Side-chain substitutions in a minibinder against an acyl-CoA thioester hydrolase

The target is an acyl-CoA thioester hydrolase of the YbgC/YbaW family, from Fusobacteriaceae. The site takes in its N-terminal strand and parts of the neighbouring sheet, loops and helices.

Target sequence: MFSVNYKVTISDINYGGHMGNERALLLFQQSRIELFKSLGVTEINVGDNVGTIQKDAHVYYKGEVYLGDELTIIIKNIDIKKASLNFIYSVEKSEGGVVLEGSTIIVAFDYGKKKVVRFSQEFLNELEKIFL

Starting minibinder, 69 residues: DLLSKYVQSLDIRADGDEVYVTYIDVNGNKQKVTYPKGQPLVIAFLDKNGDTVYLRIEYKDGQYVARIQ

Structure prediction before any mutation:
Amino acid sequence: MFSVNYKVTISDINYGGHMGNERALLLFQQSRIELFKSLGVTEINVGDNVGTIQKDAHVYYKGEVYLGDELTIIIKNIDIKKASLNFIYSVEKSEGGVVLEGSTIIVAFDYGKKKVVRFSQEFLNELEKIFL
Amino acid sequence: DLLSKYVQSLDIRADGDEVYVTYIDVNGNKQKVTYPKGQPLVIAFLDKNGDTVYLRIEYKDGQYVARIQ
């Protein structure tokens, strides 16, 4: 399991005084960015010049988030395939309580050829050291 | 002791099928994470300089061990 601590800032807050619904996907992406960084890669090159694109996303809003809240963004699991990763998320307040749940499908992509490709086996092996 | 540079205290307790991790970060904030047994946990957080730090918890040789990556 992989988690990221995140403090809510004014950029996350809509005019109504709570986190905007669109911010959920950015929180999920932040957890992917930190995971990939921990593996020495990026979303645009996860090894062998293989990039990523997001195919779909699902978000379930469980609670309100306010300015100054401290969150834990959790990648609970990844369903790992040769050309796609299904990330399963939750976001919790540090004081307790789930505020978001969701998933994203991330696809291996060659940006130059604009084609779906396979992840390198080396990259998949590194993911499997965290997600069994 | 690299771990003490980034966390003031660390408690790891397994009960049933879950592992309970509690720590005090360098800012004095109490943090809690619960995760299923049989896998490692990696926690990413920011240090005082705004740099990302990775705390890895895994089961080795009959005990839970923690290290900074």
């Amino acid at each position: 399991m992989f988690s990221v601590n995140y403090k809510v800032t004014i950029s996350d807050i809509n005019y109504g005084g709570h986190m905007g619904n669109e911010r959920a996907l950015l929180l999920f992406q932040q957890s992917r960015i930190e995971l990939f960084k921990s593996l020495g890669v990026t979303e645009i090159n996860v090894g062998d010049n293989v990039g990523t694109i997001q195919k779909d996303a699902h978000v379930y809003y469980k609670g309100e988030v306010y300015l100054g809240d401290e969150l834990t963004i959790i990648i609970k699991n990844i369903d790992i395939k040769k050309a796609s990763l299904n990330f399963i998320y939750s976001v919790e307040k540090s004081e307790g309580g789930v505020v978001l749940e969701g998933s994203t499908i991330i696809v291996a992509f060659d940006y130059g050829k604009k084609k779906v490709v396979r992840f390198s086996q080396e990259f998949l092996n590194e993911l499997e050291k965290i997600f069994l | 002791d690299l771990l003490s540079k980034y966390v003031q205290s660390l408690d790891i307790r397994a009960d049933g099928d879950e592992v309970y991790v509690t720590y005090i970060d360098v800012n004095g904030n109490k943090q809690k994470v619960t995760y299923p047994k049989g896998q490692p946990l990696v926690i990413a957080f920011l240090d005082k300089n705004g740099d990302t730090v990775y705390l890895r918890i895994e089961y080795k040789d009959g005990q839970y061990v923690a290290r900074i990556q």

Strand 4 of the binder pairs with the target's first strand: P40, V42 and A44 make backbone hydrogen bonds along target M1, S3 and N5. Binder Y35 and L41 rest against target M1, while T52, Y54 and R56 on binder strand 5 reach the target's helices.

All structures and changes in binding described here are computed, not measured. Each mutant is compared with the template, the best design so far.

1. Under L41E, interaction with the target is predicted to be strongly disfavoured. Binder L41, on strand 4, lies against target M1, and with glutamate there the binder cannot be placed reliably. A charged group is presumably a poor partner for the nonpolar methionine side chain.

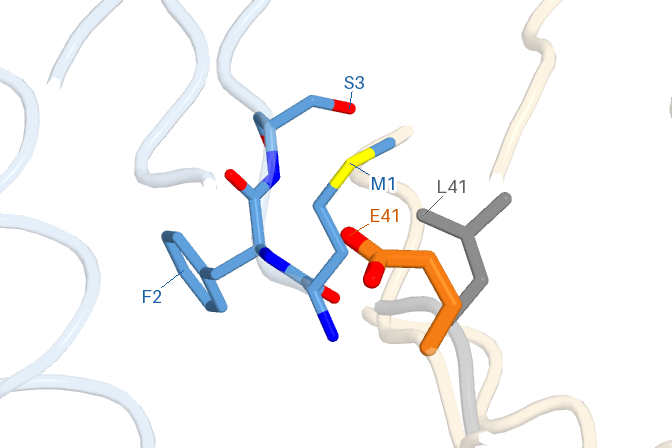
L41E overlaid on the template's pose, with the old side chain gray, the new one orange, and target M1, F2 and S3 blue. Here and below, any dashes link polar atoms that lie close in one sampled model; the text goes by what most predictions agree on, which may be fewer bonds.

2. If you make Q39L+I43R, predicted binding goes down sharply. Binder Q39, in a loop, hydrogen-bonds to the backbone of target M1, while I43 on strand 4 only grazes target S3 and N5. The mutant has no dependable bound structure. Leucine cannot make glutamine's side-chain bond, but the new charge at 43 could also be responsible.

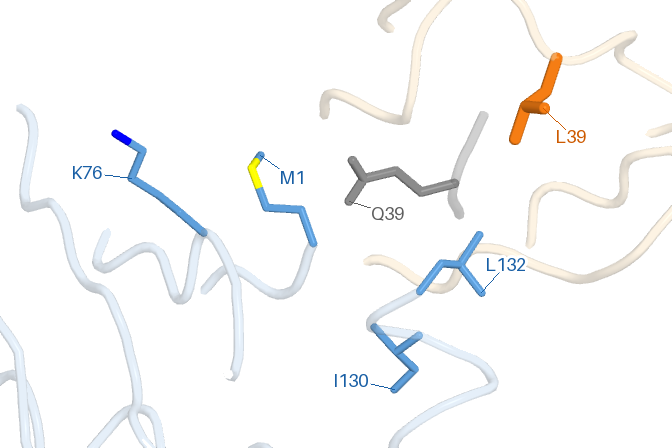
Q39L overlaid on the template's pose, with target M1, K76, I130 and L132.

3. Once Q8K is in the sequence, affinity is expected to be higher. Position 8 is on binder strand 1, and neither glutamine nor lysine touches the target consistently, so the contacts do not explain the gain. Q8K enters the template.

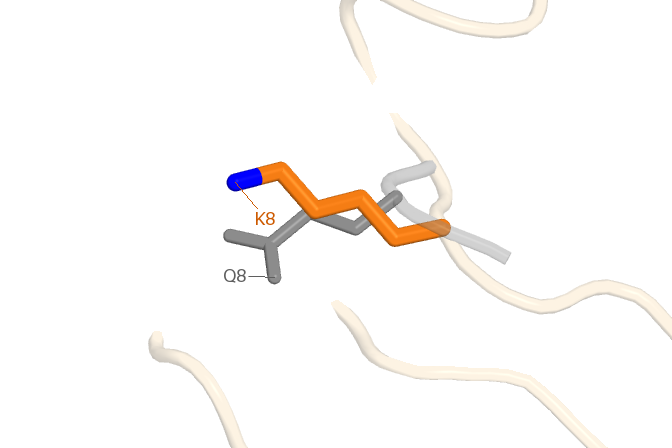
Q8K, with no target residue near enough to be drawn.

4. The modelled effect of L41Y+A44H is that binding gets much weaker. On strand 4, binder L41 meets target M1, and A44 fits against target F2 and V4 while its backbone pairs with S3 and N5. No reliable complex emerges for the mutant. Either larger side chain might crowd the paired strands.

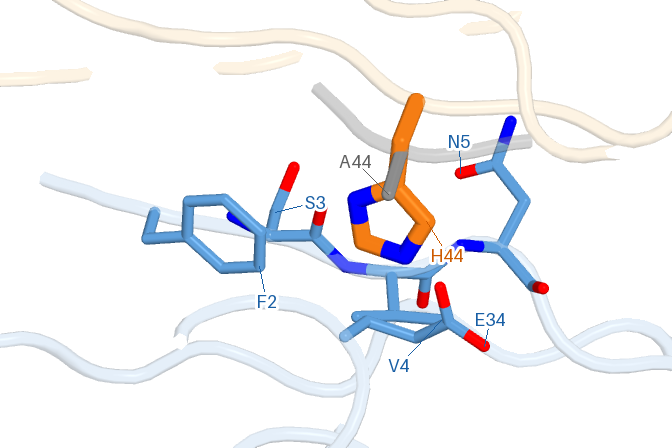
A44H overlaid on the template's pose, with target F2, S3, V4, N5 and E34.

5. The Q39E+P40V mutant is predicted to lose affinity. In the binder's loop, E39 gives up glutamine's hydrogen bond to target M1 and its packing against L132. On strand 4, V40 retains the backbone bond to target M1 and contact with I130, but also loses L132. Elsewhere, binder N29 loses a hydrogen bond to target E70, and binder F45 leaves target N5. The cost may reflect this general loosening.

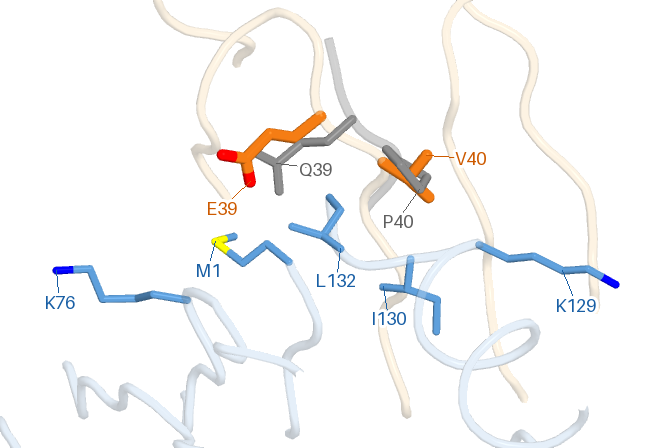
Q39E+P40V, with target M1, K76, K129, I130 and L132.

6. The computed affinity of Q39E+P40I sinks below the template's. Binder Q39 and P40 together engage target M1, I130 and L132, but the mutant's placement is too uncertain to show what replaces those contacts. Q39E is common to this mutant and the previous one, which makes it a suspect, although it is not tested alone.

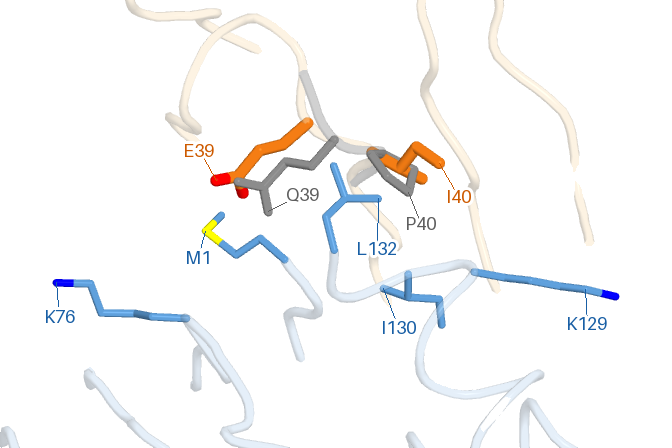
Q39E+P40I, with target M1, K76, K129, I130 and L132.

7. Under Y23L+P40I, interaction with the target is predicted to be favoured. Binder L23, on strand 2, lacks tyrosine's hydrogen bond to target N5. Binder I40 keeps the backbone bond to target M1 without proline's packing against I130 and L132. Hydrogen bonds from binder N29, Q39 and A44 to target E70, M1 and N5, respectively, also disappear. However, Q31 on binder strand 3 now hydrogen-bonds to target S3 and lies against V4 and N5, which may outweigh the losses. Neither substitution can be credited alone, and both are carried forward.

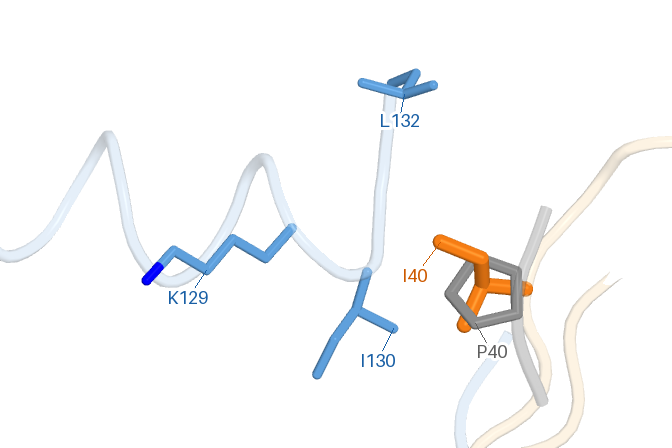
P40I, with target K129, I130 and L132.

8. If you make K32I+Y54P, modelled binding drops steeply. Position 32, on binder strand 3, only skims target T72 and S94 before and after. Binder Y54 covers target F2 and S38 and hydrogen-bonds to the S38 backbone, whereas proline keeps only the S38 packing. Binder T52 shifts its hydrogen bond from target K37 to E34. Y54P is the likelier cause, since proline removes the aromatic ring and tends to disrupt strands.

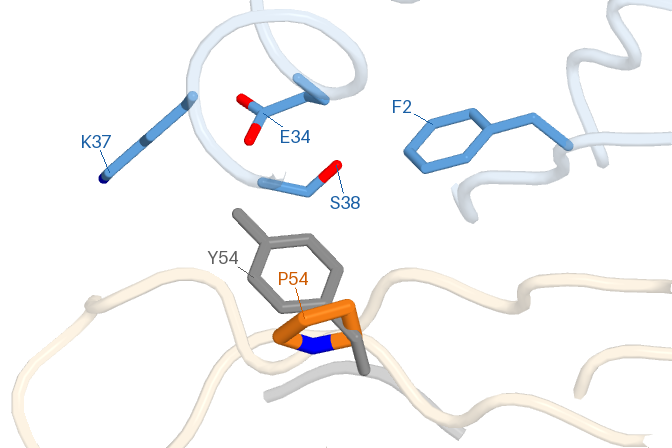
Y54P, with target F2, E34, K37 and S38.

9. Once Q31L+T52N is in the sequence, predicted affinity is far lower. Binder Q31 hydrogen-bonds to target S3, and binder T52 to target K37; the mutant finds no convincing position on the target. Leucine lacks glutamine's amide, and asparagine suits strands less well than threonine, so either substitution could contribute.

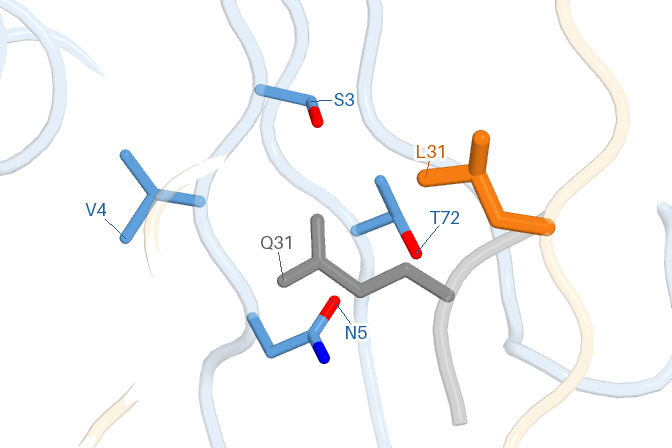
Q31L, with target S3, V4, N5 and T72.

10. The expected effect of Q31A+I40A is much weaker binding. The mutant's bound structure is uncertain, but alanine is presumably too short to reproduce the contacts of binder Q31 with target S3, V4 and N5. Binder I40 holds target M1 through its backbone, which alanine could also do. That points toward position 31 without proving it.

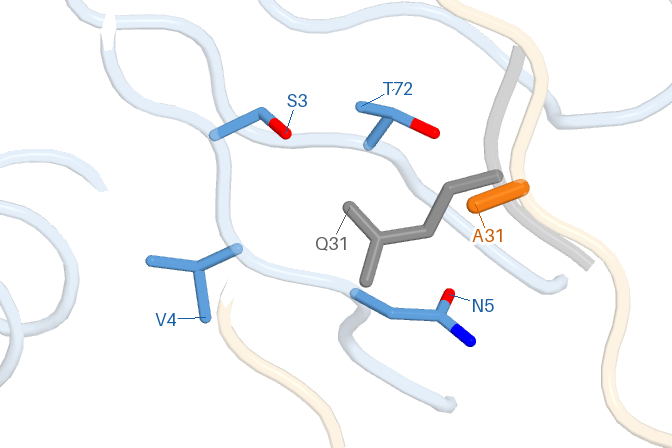
Q31A, with target S3, V4, N5 and T72.

11. The N29R mutant is predicted to gain affinity. On binder strand 3, asparagine makes only glancing contact with target N5 and E70, and arginine does the same while also approaching K7. Attraction to the acidic E70 is plausible, but no steady salt bridge appears and target K7 is itself positive, so the explanation is tentative. N29R joins the template.

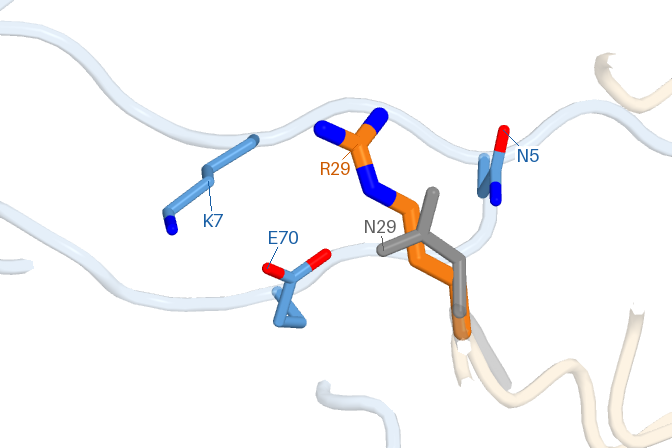
N29R, with target N5, K7 and E70.

12. The modelled affinity of R29E+Y54A falls far below the template's. Binder E29 puts a negative charge beside target E70. Binder A54 loses tyrosine's packing against target F2 and scarcely reaches S38. Binder T52 gains contacts with target E34 and K37, while binder Q31 loses target T72. Charge repulsion and the missing ring are both reasonable causes.

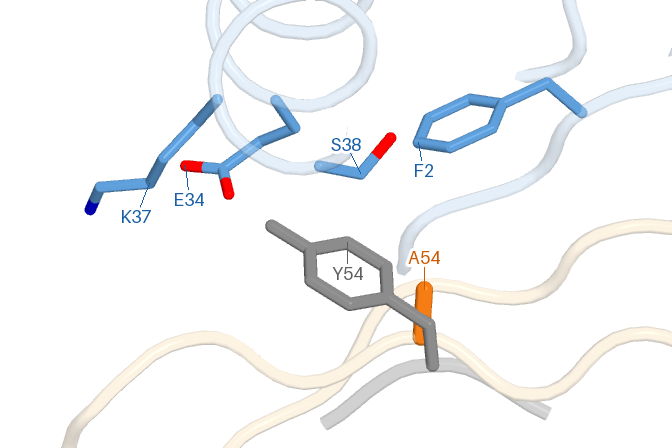
Y54A, with target F2, E34, K37 and S38.

13. Under Y35M+Q63K, the computed interaction is favoured. On binder strand 3, M35 rests against target M1 as tyrosine does, while position 63, on strand 6, has no lasting target contact in either form. Binder Q31 gains a hydrogen bond to the backbone of target V4. A flexible methionine may let strand 3 settle better, though its effect cannot be separated from that of Q63K. Both enter the template.

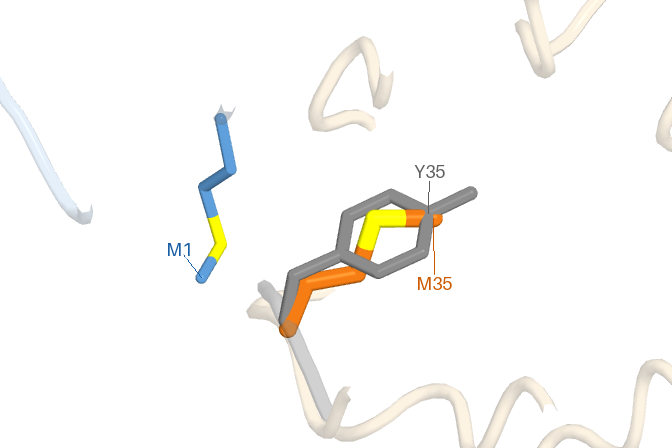
Y35M, with target M1.

14. If you make D25N+K30N, predicted binding goes down. Position 25, on binder strand 2, loses a faint contact with target N5, and position 30, on strand 3, loses its backbone hydrogen bond to target S94. Binder Q31 now hydrogen-bonds to target N5 and lets go of S3 and V4. Binder R29 forms a salt bridge with target E70 but also sits near the like charge of K7. The new arrangement of strand 3 apparently does not repay what is lost.

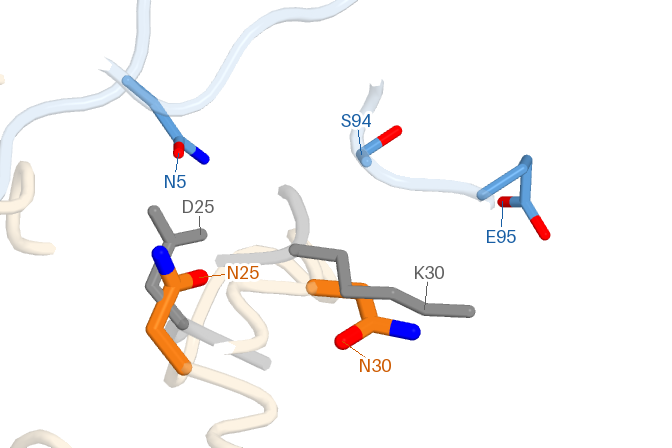
D25N+K30N, with target N5, S94 and E95.

15. Once A44L+R56A is in the sequence, affinity is expected to be much lower. Binder L44 keeps alanine's contacts with target F2, S3, V4 and E34, but A56 loses arginine's hydrogen bond to the backbone of target K129. Also on strand 5, binder T52 loses its hydrogen bond to target K37, and binder Y54 those to target E34 and S38. Leucine's bulk, the missing arginine or both may unseat this strand from the helices.

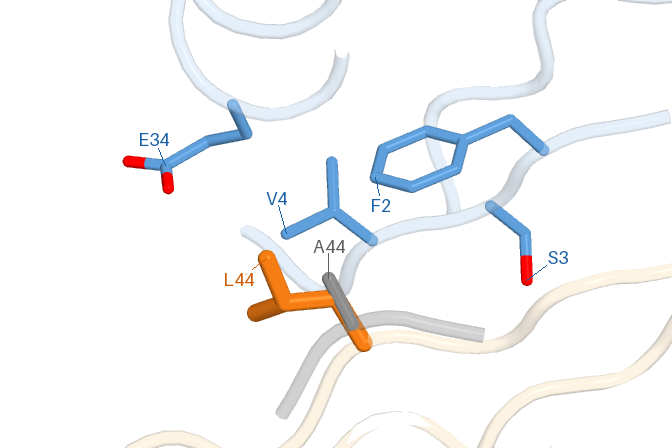
A44L, with target F2, S3, V4 and E34.

16. The predicted effect of Q31S+V33S is that binding gets far weaker. On strand 3, binder Q31 hydrogen-bonds to target S3 and V4 and lies against V4, N5 and T72, while binder V33 meets target I74. The serines make only marginal contacts, and the bond from binder K30 to target S94 also goes. Serine seems too short to replace glutamine and too polar to replace valine, though their shares of the loss are unknown.

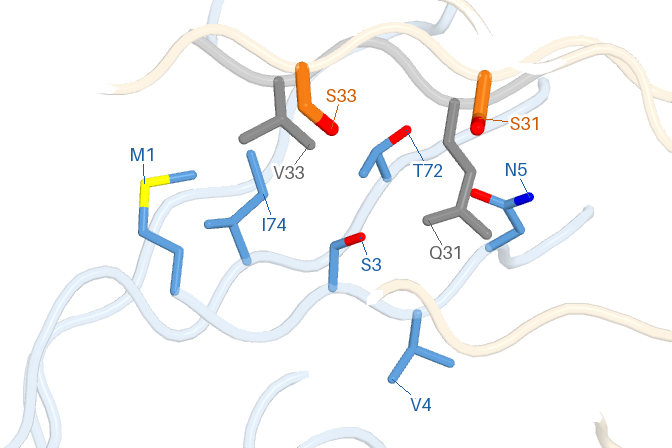
Q31S+V33S, with target M1, S3, V4, N5, T72 and I74.

17. The I43K+Y54D mutant is predicted to lose much of its affinity. Binder I43 only brushes target S3, whereas binder Y54 lies against target F2 and S38 and hydrogen-bonds to E34 and the S38 backbone. No trustworthy placement is found for the mutant. Aspartate removes the ring and may repel target E34, but this mutant also shares a positive charge at 43 with mutant 2.

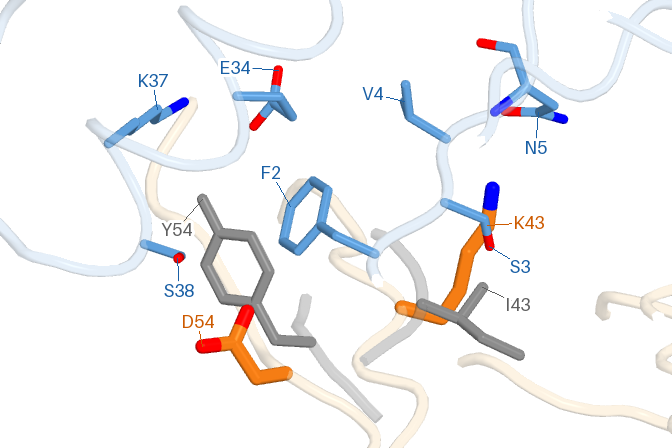
I43K+Y54D overlaid on the template's pose, with target F2, S3, V4, N5, E34, K37 and S38.

The best design overall is mutant 13, which carries Q8K+Y23L+N29R+Y35M+P40I+Q63K. It is predicted to bind far better than the starting design, and its interface is modelled with confidence.

Final sequence: DLLSKYVKSLDIRADGDEVYVTLIDVNGRKQKVTMPKGQILVIAFLDKNGDTVYLRIEYKDGKYVARIQ

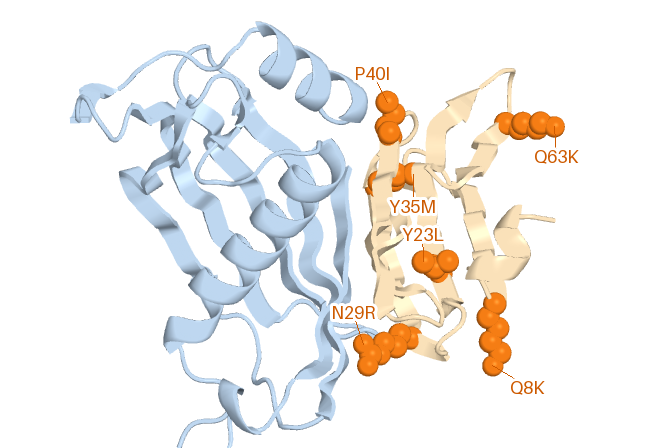
The final complex, with the target pale blue, the binder pale orange and side chains that differ from the start as orange spheres.

The predictions favour a binder that pairs with the target's first strand, using the backbone of positions 40, 42 and 44 to hold target M1 and S3. Nonpolar side chains surround this pairing: binder M35 and L41 against target M1, binder V42 against target F2 and I130, a small binder A44 against target F2 and V4, and binder V33 against target I74.

On one flank, they favour glutamine at binder 31 for hydrogen bonds to target S3 and V4, and arginine at 29 near target E70. On the other, they favour tyrosine at binder 54 against target F2, E34 and S38, with binder T52 and R56 bonding to target K37 and K129. Lysine at binder 8 helps for reasons the contacts do not reveal.

The clearest thing to avoid is glutamate at binder 41. On the less direct evidence of paired substitutions, the predictions also disfavour acidic residues at 29 or 39, basic residues at 43, bulk at 44, serine at 33, and removal of the binder's Q31 amide, Y54 ring or R56 side chain.